# Editing a nanobody against RsfS

The starting design is a 121-residue nanobody that sits across a helix, a patch of sheet and a loop of its target, the ribosomal silencing factor RsfS from Spirochaeta thermophila. All structures here are models, and computation, not experiment, decides whether an edit strengthens, weakens or maintains binding.

Target sequence: MEGTVKNELDVREIAEFLEDHKARDVVALDLRGISPIADFFVIATFQSEGHLRGLLGQLTTFCEEKALFPLSGTGRLSYSEWVLLDYGVLVIHLMSERLRGFYQLEKLWHEAPVIYGSSSKSS

Starting nanobody: QVQLVESGGGLVQAGGSLRLSCAASGFISDPNVTHWYRQAPGKEREWVAAIDDDGDRIHYADSVKGRFTISRDNAKNTVYLQMNSLKPEDTAVYYCNVIILRPGILPSEYWGQGTQVTVSA

The predicted pose of the binder on its target:
Amino acid sequence: MEGTVKNELDVREIAEFLEDHKARDVVALDLRGISPIADFFVIATFQSEGHLRGLLGQLTTFCEEKALFPLSGTGRLSYSEWVLLDYGVLVIHLMSERLRGFYQLEKLWHEAPVIYGSSSKSS
Amino acid sequence: QVQLVESGGGLVQAGGSLRLSCAASGFISDPNVTHWYRQAPGKEREWVAAIDDDGDRIHYADSVKGRFTISRDNAKNTVYLQMNSLKPEDTAVYYCNVIILRPGILPSEYWGQGTQVTVSA
């Protein structure tokens, strides 16, 4: 009960952290009851390889302060144009603009409540 | 396990054409996206084109738009890159890449070994 509320608040704070650190198009989705993959997704667009590198360092420290530790190592796809941070109940997707537009992850779960940002983006 | 084999590379004069193939070892039933990348000596790897599993979503890098066409033949488990009006700047090793979205696990990524394309002036 309190854990569910805490997790959602933590997810909003993580999304705000990403936006404060210049990530674009930050979206948080509530997948509870919709997908077995995770309870929440946070999806954000990084602007360069250097931005991604700085963002990862700061984000992992921020998450550790919330007692969130990855279940496994960081996933890196397409030469790190898509980075996955799997915390179990939460998966954070950091994507380049190109991959963000191509995969459009938030459309796959368009039925999921948006708890931060906007999921609608016209191509 | 998915294995990808690129073929169709070679030496061609500027203005010529080549068709690259990326053959998968078997049918991929899960949602997936195939990308082509290229890397010239001393340069960073560059994304070229992408096609989704049913061929409905296709994107190109600006540097190849209008000259390259990506397509697929699912009966043969193969993605093609038709390269027309080739320029010396297109000289690179071309790699295919597949990302598979499987239920209940994180995405899986597979790479081919690459095929050399050389465009002479």
């Amino acid at each position: 009960m309190e854990g569910t509320v805490k997790n959602e608040l933590d997810v909003r704070e993580i999304a705000e952290f990403l936006e404060d650190h210049k990530a674009r198009d930050v979206v948080a989705l509530d997948l509870r009851g919709i997908s077995p993959i995770a309870d929440f997704f946070v999806i954000a667009t990084f602007q360069s390889e250097g931005h991604l590198r700085g963002l990862l360092g700061q984000l992992t420290t921020f998450c550790e302060e919330k007692a969130l530790f990855p279940l496994s190592g960081t996933g890196r796809l397409s030469y790190s144009e898509w980075v996955l941070l799997d915390y179990g109940v939460l998966v954070i997707h950091l994507m380049s603009e190109r991959l963000r537009g191509f995969y459009q992850l938030e459309k796959l779960w368009h039925e999921a409540p948006v708890i931060y940002g906007s999921s609608s983006k016209s191509s | 396990q998915v294995q990808l084999v690129e073929s169709g590379g070679g030496l061609v004069q500027a203005g010529g054409s080549l068709r690259l193939s990326c053959a998968a070892s078997g049918f991929i039933s899960d949602p997936n996206v195939t990308h082509w990348y290229r890397q010239a000596p001393g340069k960073e790897r560059e994304w070229v084109a992408a096609i989704d599993d049913d061929g409905d979503r296709i994107h190109y890098a600006d540097s190849v738009k209008g000259r390259f066409t990506i397509s697929r033949d699912n009966a043969k488990n193969t993605v093609y890159l038709q390269m027309n009006s080739l320029k010396p700047e297109d000289t690179a090793v071309y790699y295919c890449n597949v990302i598979i979205l499987r239920p209940g696990i994180l995405p899986s990524e597979y790479w081919g070994q690459g095929t050399q394309v050389t465009v002479s002036a």

Numbering runs sequentially along each chain, without an antibody scheme. CDR1 and CDR2 gather around the target's helical F102 and Y103, while CDR3 lies over its strand residues L77, W82, L84 and V91. The framework takes part too: binder Y37, R45 and W111 surround target Y79, and binder W47 rests on target R98. Each round edits the nanobody and is compared with the incumbent, the best design so far.

## Round 1: L106I

Binder L106, in CDR3, rests on V91 in the target's sheet. With isoleucine there, the design comes out behind in the prediction and is dropped. The model cannot place it reliably, so its contacts are unknown. Moving the branch next to the backbone may alter the loop or the side chain's reach.

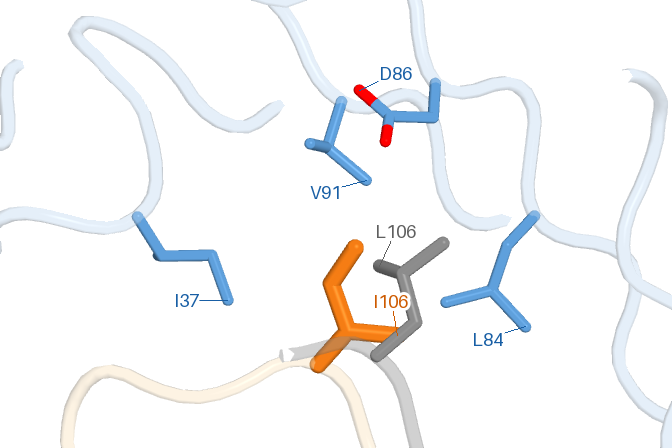
L106I beside target I37, L84, D86 and V91, with the old side chain gray, the new one orange and target residues blue. Only one of the repeated predictions is pictured each time, with dashes for its possible hydrogen bonds; the text counts only contacts that most of the models share.

## Round 2: N97L

Binder N97, at the base of CDR3, only grazes target S78. Replacing it with leucine is predicted to be damaging, and the starting design stays. No dependable complex emerges, and so faint an original contact does little to explain the loss.

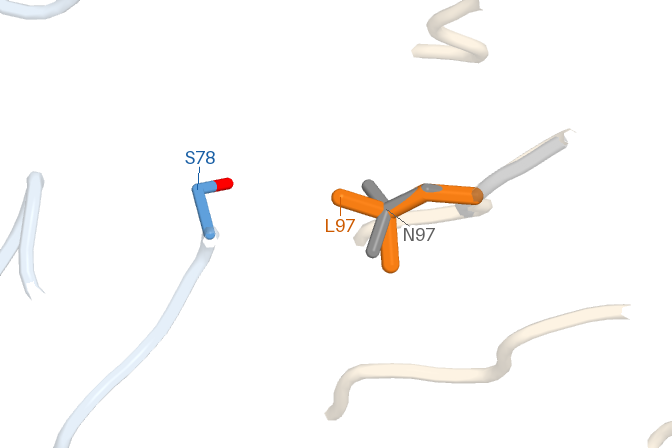
N97L near target S78, with the variant superimposed on the incumbent's pose.

## Round 3: L101F

In CDR3, binder L101 leans against target W82. The phenylalanine variant is expected to be a weaker binder and is set aside. Its position on the target is uncertain. Pairing a ring with tryptophan looks attractive, but this spot may depend on leucine's particular shape.

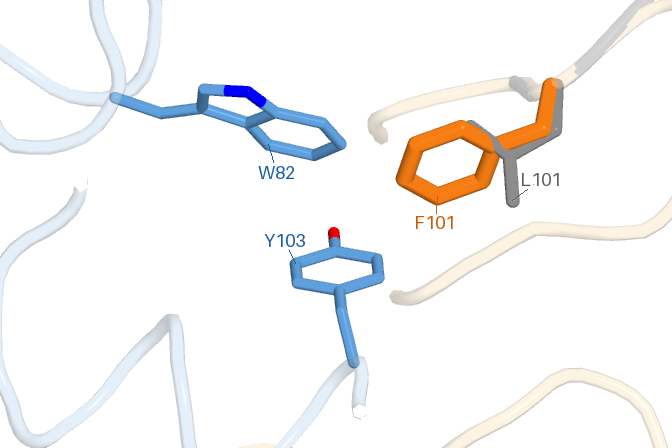
L101F with target W82 and Y103, overlaid on the incumbent's pose.

## Round 4: I99Q

Binder I99, also in CDR3, nestles among target L77, W82 and Y103, where sheet meets helix. Glutamine comes out behind in the prediction and is not kept. There is no trustworthy pose to inspect, but an amide in this largely nonpolar setting would probably shed water without finding enough partners in return.

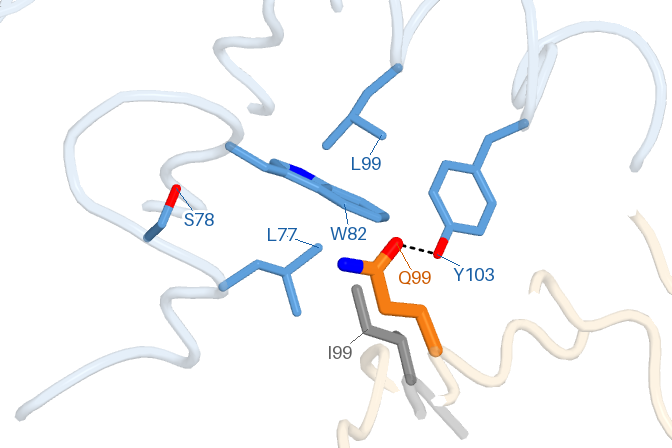
I99Q among target L77, S78, W82, L99 and Y103.

## Round 5: L101Y and E109F

Two CDR3 residues change together: L101, which touches target W82, and E109, which lies against target L77 and hydrogen-bonds to the backbone of S78. The pair is predicted to be damaging and is discarded. The docking is unresolved, and neither edit can be singled out. Tyrosine may share phenylalanine's difficulty at 101, while the ring at 109 cannot replace glutamate's hydrogen bond.

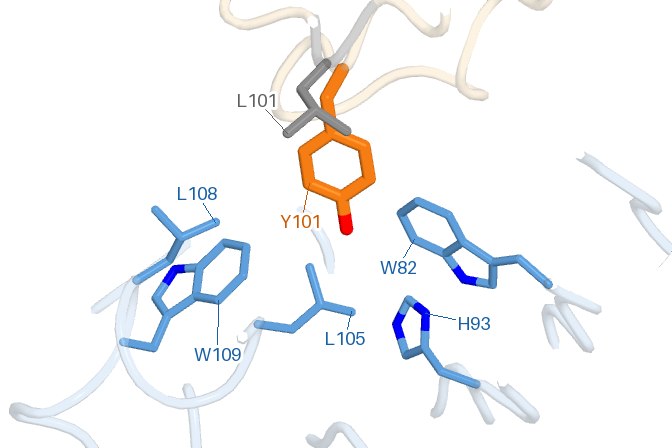
L101Y superimposed on the incumbent's pose, with target W82, H93, L105, L108 and W109.

## Round 6: V33I

Binder V33, in CDR1, meets the rings of target F102 and Y103. Isoleucine adds just one carbon, yet the variant is expected to be a weaker binder, so valine stays. The model settles on no clear arrangement, which leaves the cause open.

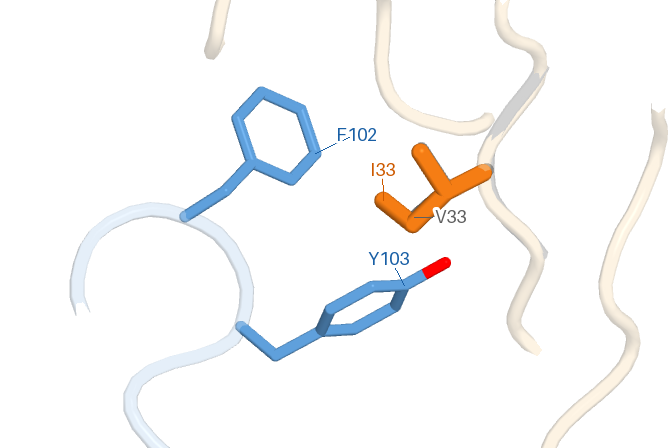
V33I next to target F102 and Y103, laid over the incumbent's pose.

## Round 7: P107V

Binder P107, in CDR3, sits on W82 and L84 of the target's sheet. Valine is predicted to be damaging and goes no further. Its contacts cannot be read with confidence. Proline both presents a compact nonpolar ring and restrains the backbone, and valine may preserve the greasiness while losing the shape.

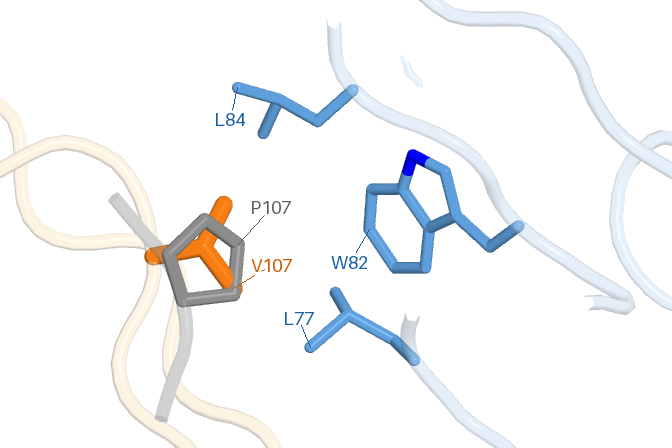
P107V against target L77, W82 and L84.

## Round 8: H59Y and P107I

Binder H59, in CDR2, contacts target F102, and P107 covers target W82 and L84. Changing them to tyrosine and isoleucine gives a design that comes out behind in the prediction, without a reliable pose, and the incumbent stands. Losing proline could be enough, as the previous round suggests, so this says little about tyrosine at 59.

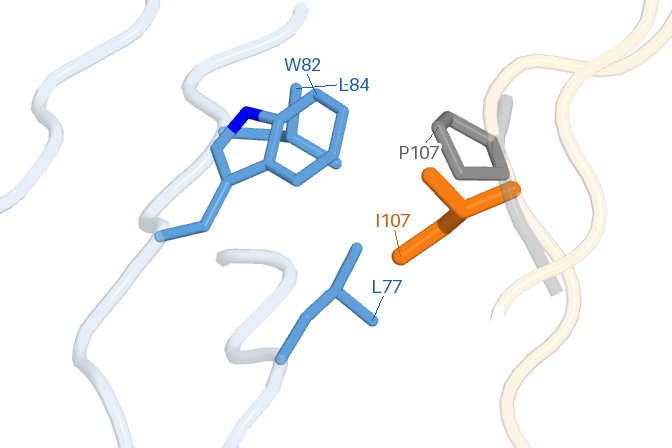
P107I overlaid on the incumbent's pose, beside target L77, W82 and L84.

## Round 9: A50W

The methyl group of binder A50, in CDR2, touches target F102. With tryptophan in its place, the nanobody is expected to be a weaker binder, and alanine is retained. The complex is poorly defined, but crowding is plausible: an indole might fill the space that F102 needs.

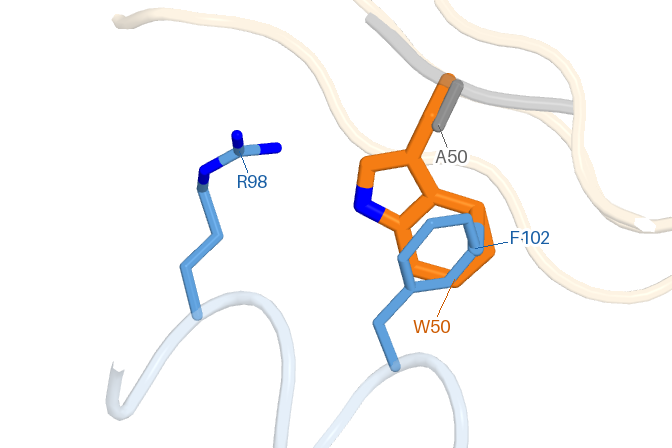
A50W with target R98 and F102.

## Round 10: I99R

This edit puts arginine in place of the CDR3 isoleucine that contacts target L77, W82 and Y103. It is predicted to be damaging and is dropped. Again no firm pose results. Together with glutamine, it suggests that this hydrophobic junction is a poor home for polar groups, charged or neutral.

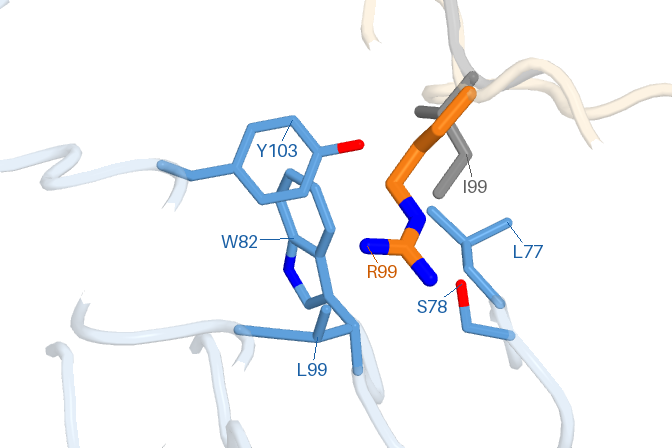
I99R superimposed on the incumbent's pose, among target L77, S78, W82, L99 and Y103.

## Round 11: R57T and E109M

Binder R57, in CDR2, lies along target F102 and hydrogen-bonds to the backbone of G101 and F102. Binder E109 touches target L77 and bonds to the backbone of S78. The threonine and methionine combination comes out behind in the prediction and is not adopted. Its placement is uncertain. Both edits probably give up bonds to the target's main chain, but their costs cannot be separated.

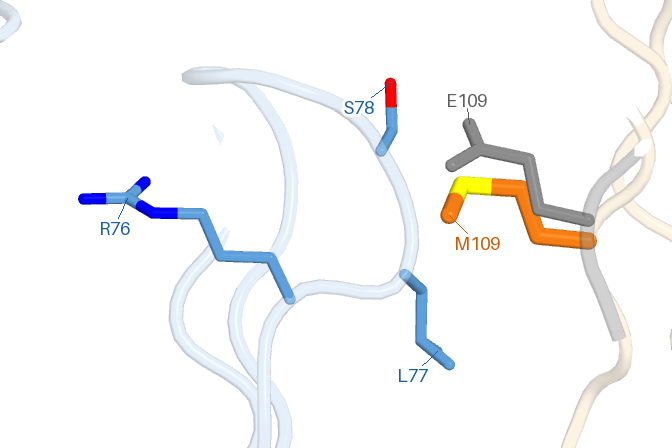
E109M near target R76, L77 and S78.

## Round 12: P103G

Binder P103, in CDR3, makes no consistent contact with the target. With glycine there, the design is expected to be a much stronger binder and becomes the incumbent.

The glycine itself only brushes target I37 and W109. The telling change is two residues along, where binder I105 now settles against target L31, I37 and V91. Proline restricts backbone angles and glycine permits many, so the likely explanation is that the freed loop can lay an existing hydrophobic side chain onto the target.

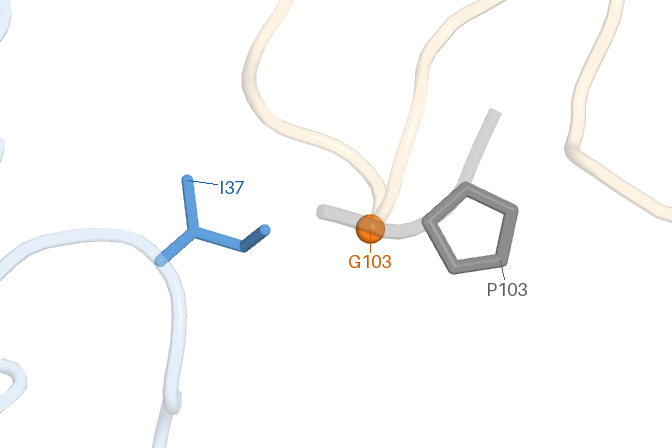
P103G close to target I37.

## Round 13: V33F and L106Y

In the new incumbent, binder V33 touches target Y103, and binder L106 contacts target I37, L84 and V91. Making both aromatic is predicted to be advantageous, and both edits are carried forward.

F33 spans target F102 and Y103. Y106 rests on target I37, D86 and V91 and hydrogen-bonds to the backbone of I37. Elsewhere, binder H35 gains packing against target Y103, while binder L101 loses touch with target L105. Rings may offer a broad face and a reach that isoleucine lacked at either position, though the isoleucines were tried before P103G. The gain cannot be assigned to one edit.

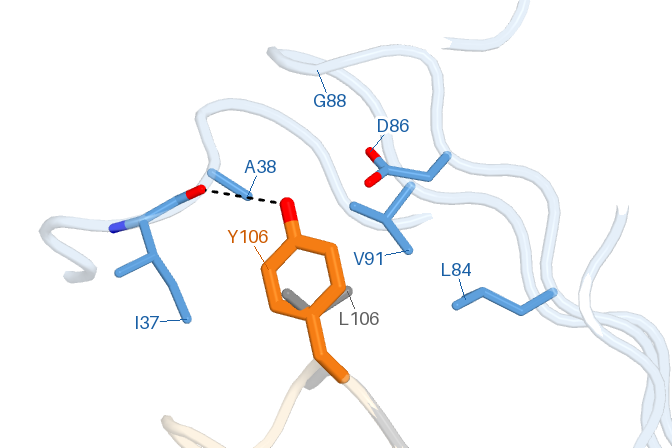
L106Y with target I37, A38, L84, D86, G88 and V91.

## Round 14: R102L

Binder R102, in CDR3, makes only glancing contact with target I37. Leucine is predicted to be tolerated, with no clear gain, so the incumbent keeps arginine. The new side chain skims I37 just as lightly, suggesting that this position is too peripheral for a hydrophobic swap to matter.

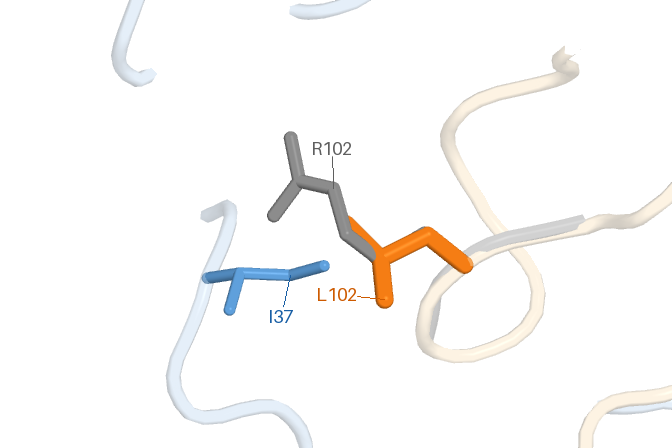
R102L beside target I37.

## Round 15: H35R and L101I

Binder H35, in CDR1, lies against target F102 and Y103 and hydrogen-bonds to Y103, while binder L101 touches target W82. The arginine and isoleucine variant comes out behind in the prediction, and neither edit is kept.

R35 bonds to target S78 instead of engaging the aromatic pair, and binder I99 also loses target Y103. There are additions: I101 contacts target L105 as well as W82, binder P31 reaches target L108, and binder P107 reaches target H93. The looser hold on the helix probably outweighs them, although neither edit was tested alone.

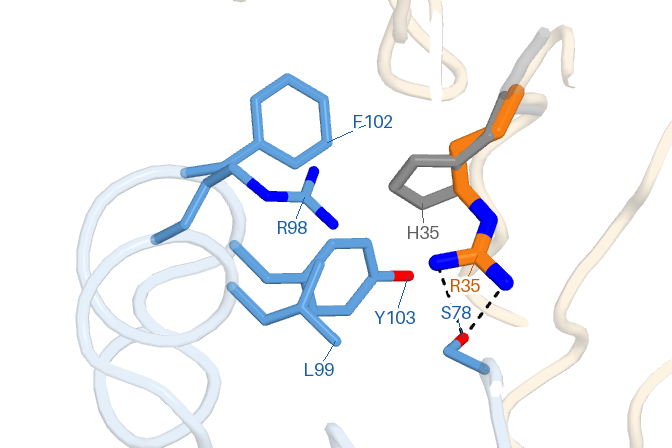
H35R among target S78, R98, L99, F102 and Y103.

## Round 16: F33Y

Binder F33 lies against target F102 and Y103, and this edit adds a hydroxyl to its ring. The variant comes out ahead in the prediction and takes over as incumbent. Y33 has the same partners and no identified new hydrogen bond, so the contacts do not explain the improvement.

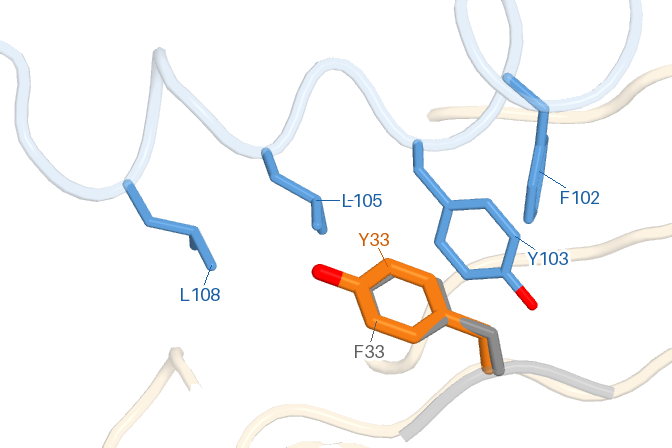
F33Y with target F102, Y103, L105 and L108.

## Round 17: R57H

Binder R57 now stretches along target F102 and Q104, hydrogen-bonding to Q104 and to the backbone of F102, though it lies near the like charge of target K107. The histidine variant is expected to be a weaker binder, so arginine remains.

H57 scarcely reaches F102, and the hydrogen bonds are gone. Arginine's length and hydrogen-bond donors seem worth more than any relief from repulsion, which also fits the earlier result with threonine.

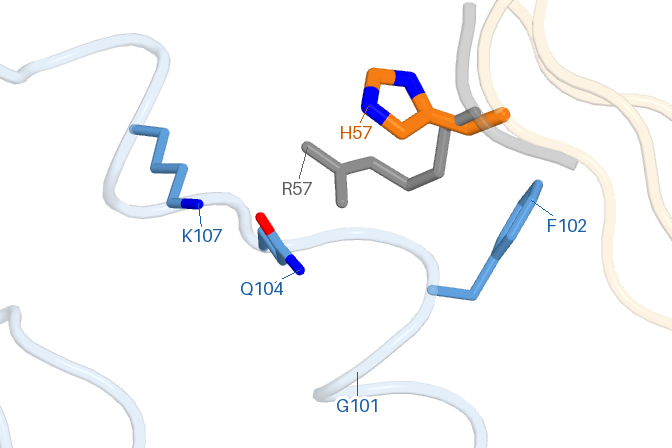
R57H near target G101, F102, Q104 and K107.

## The final design

The best design is the one from round 16, carrying V33Y, P103G and L106Y relative to the start. It is expected to be a much stronger binder than the original, and its interface is modelled with confidence.

Final nanobody: QVQLVESGGGLVQAGGSLRLSCAASGFISDPNYTHWYRQAPGKEREWVAAIDDDGDRIHYADSVKGRFTISRDNAKNTVYLQMNSLKPEDTAVYYCNVIILRGGIYPSEYWGQGTQVTVSA

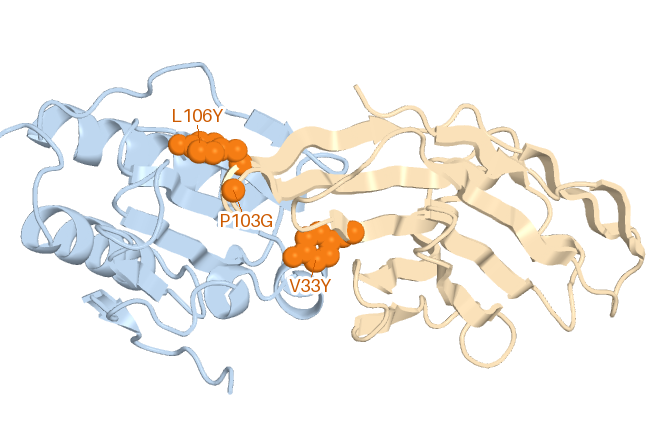
The whole final complex, with the target pale blue, the binder pale orange and side chains that differ from the start as orange spheres.

## What this target wants from a binder

At the target's F102 and Y103, the predictions favor an aromatic at binder position 33, with tyrosine ahead of phenylalanine, alongside H35 and H59. They also favor keeping the small A50 and the long, hydrogen-bonding R57.

Over the sheet, they favor nonpolar I99, L101 and P107 around target W82. Glycine at binder 103 appears to let CDR3 extend its hold: in the final model, binder G104 and I105 make backbone hydrogen bonds to target W109 and H93, I105 covers target L31, I37, V91 and W109, and Y106 bonds to the backbone of target I37. Binder E109 hydrogen-bonds to target S78 and the framework cradles target Y79, though neither contribution was tested in isolation.

The predictions argue against polar side chains at binder 99, tryptophan at 50, phenylalanine at 101, leucine at 97, shortening R57, and treating isoleucine as a safe swap at 33 or 106. Prolines need individual judgment: the models favor keeping P107, which lies on the target, and replacing P103, which seems to hold the loop away from it.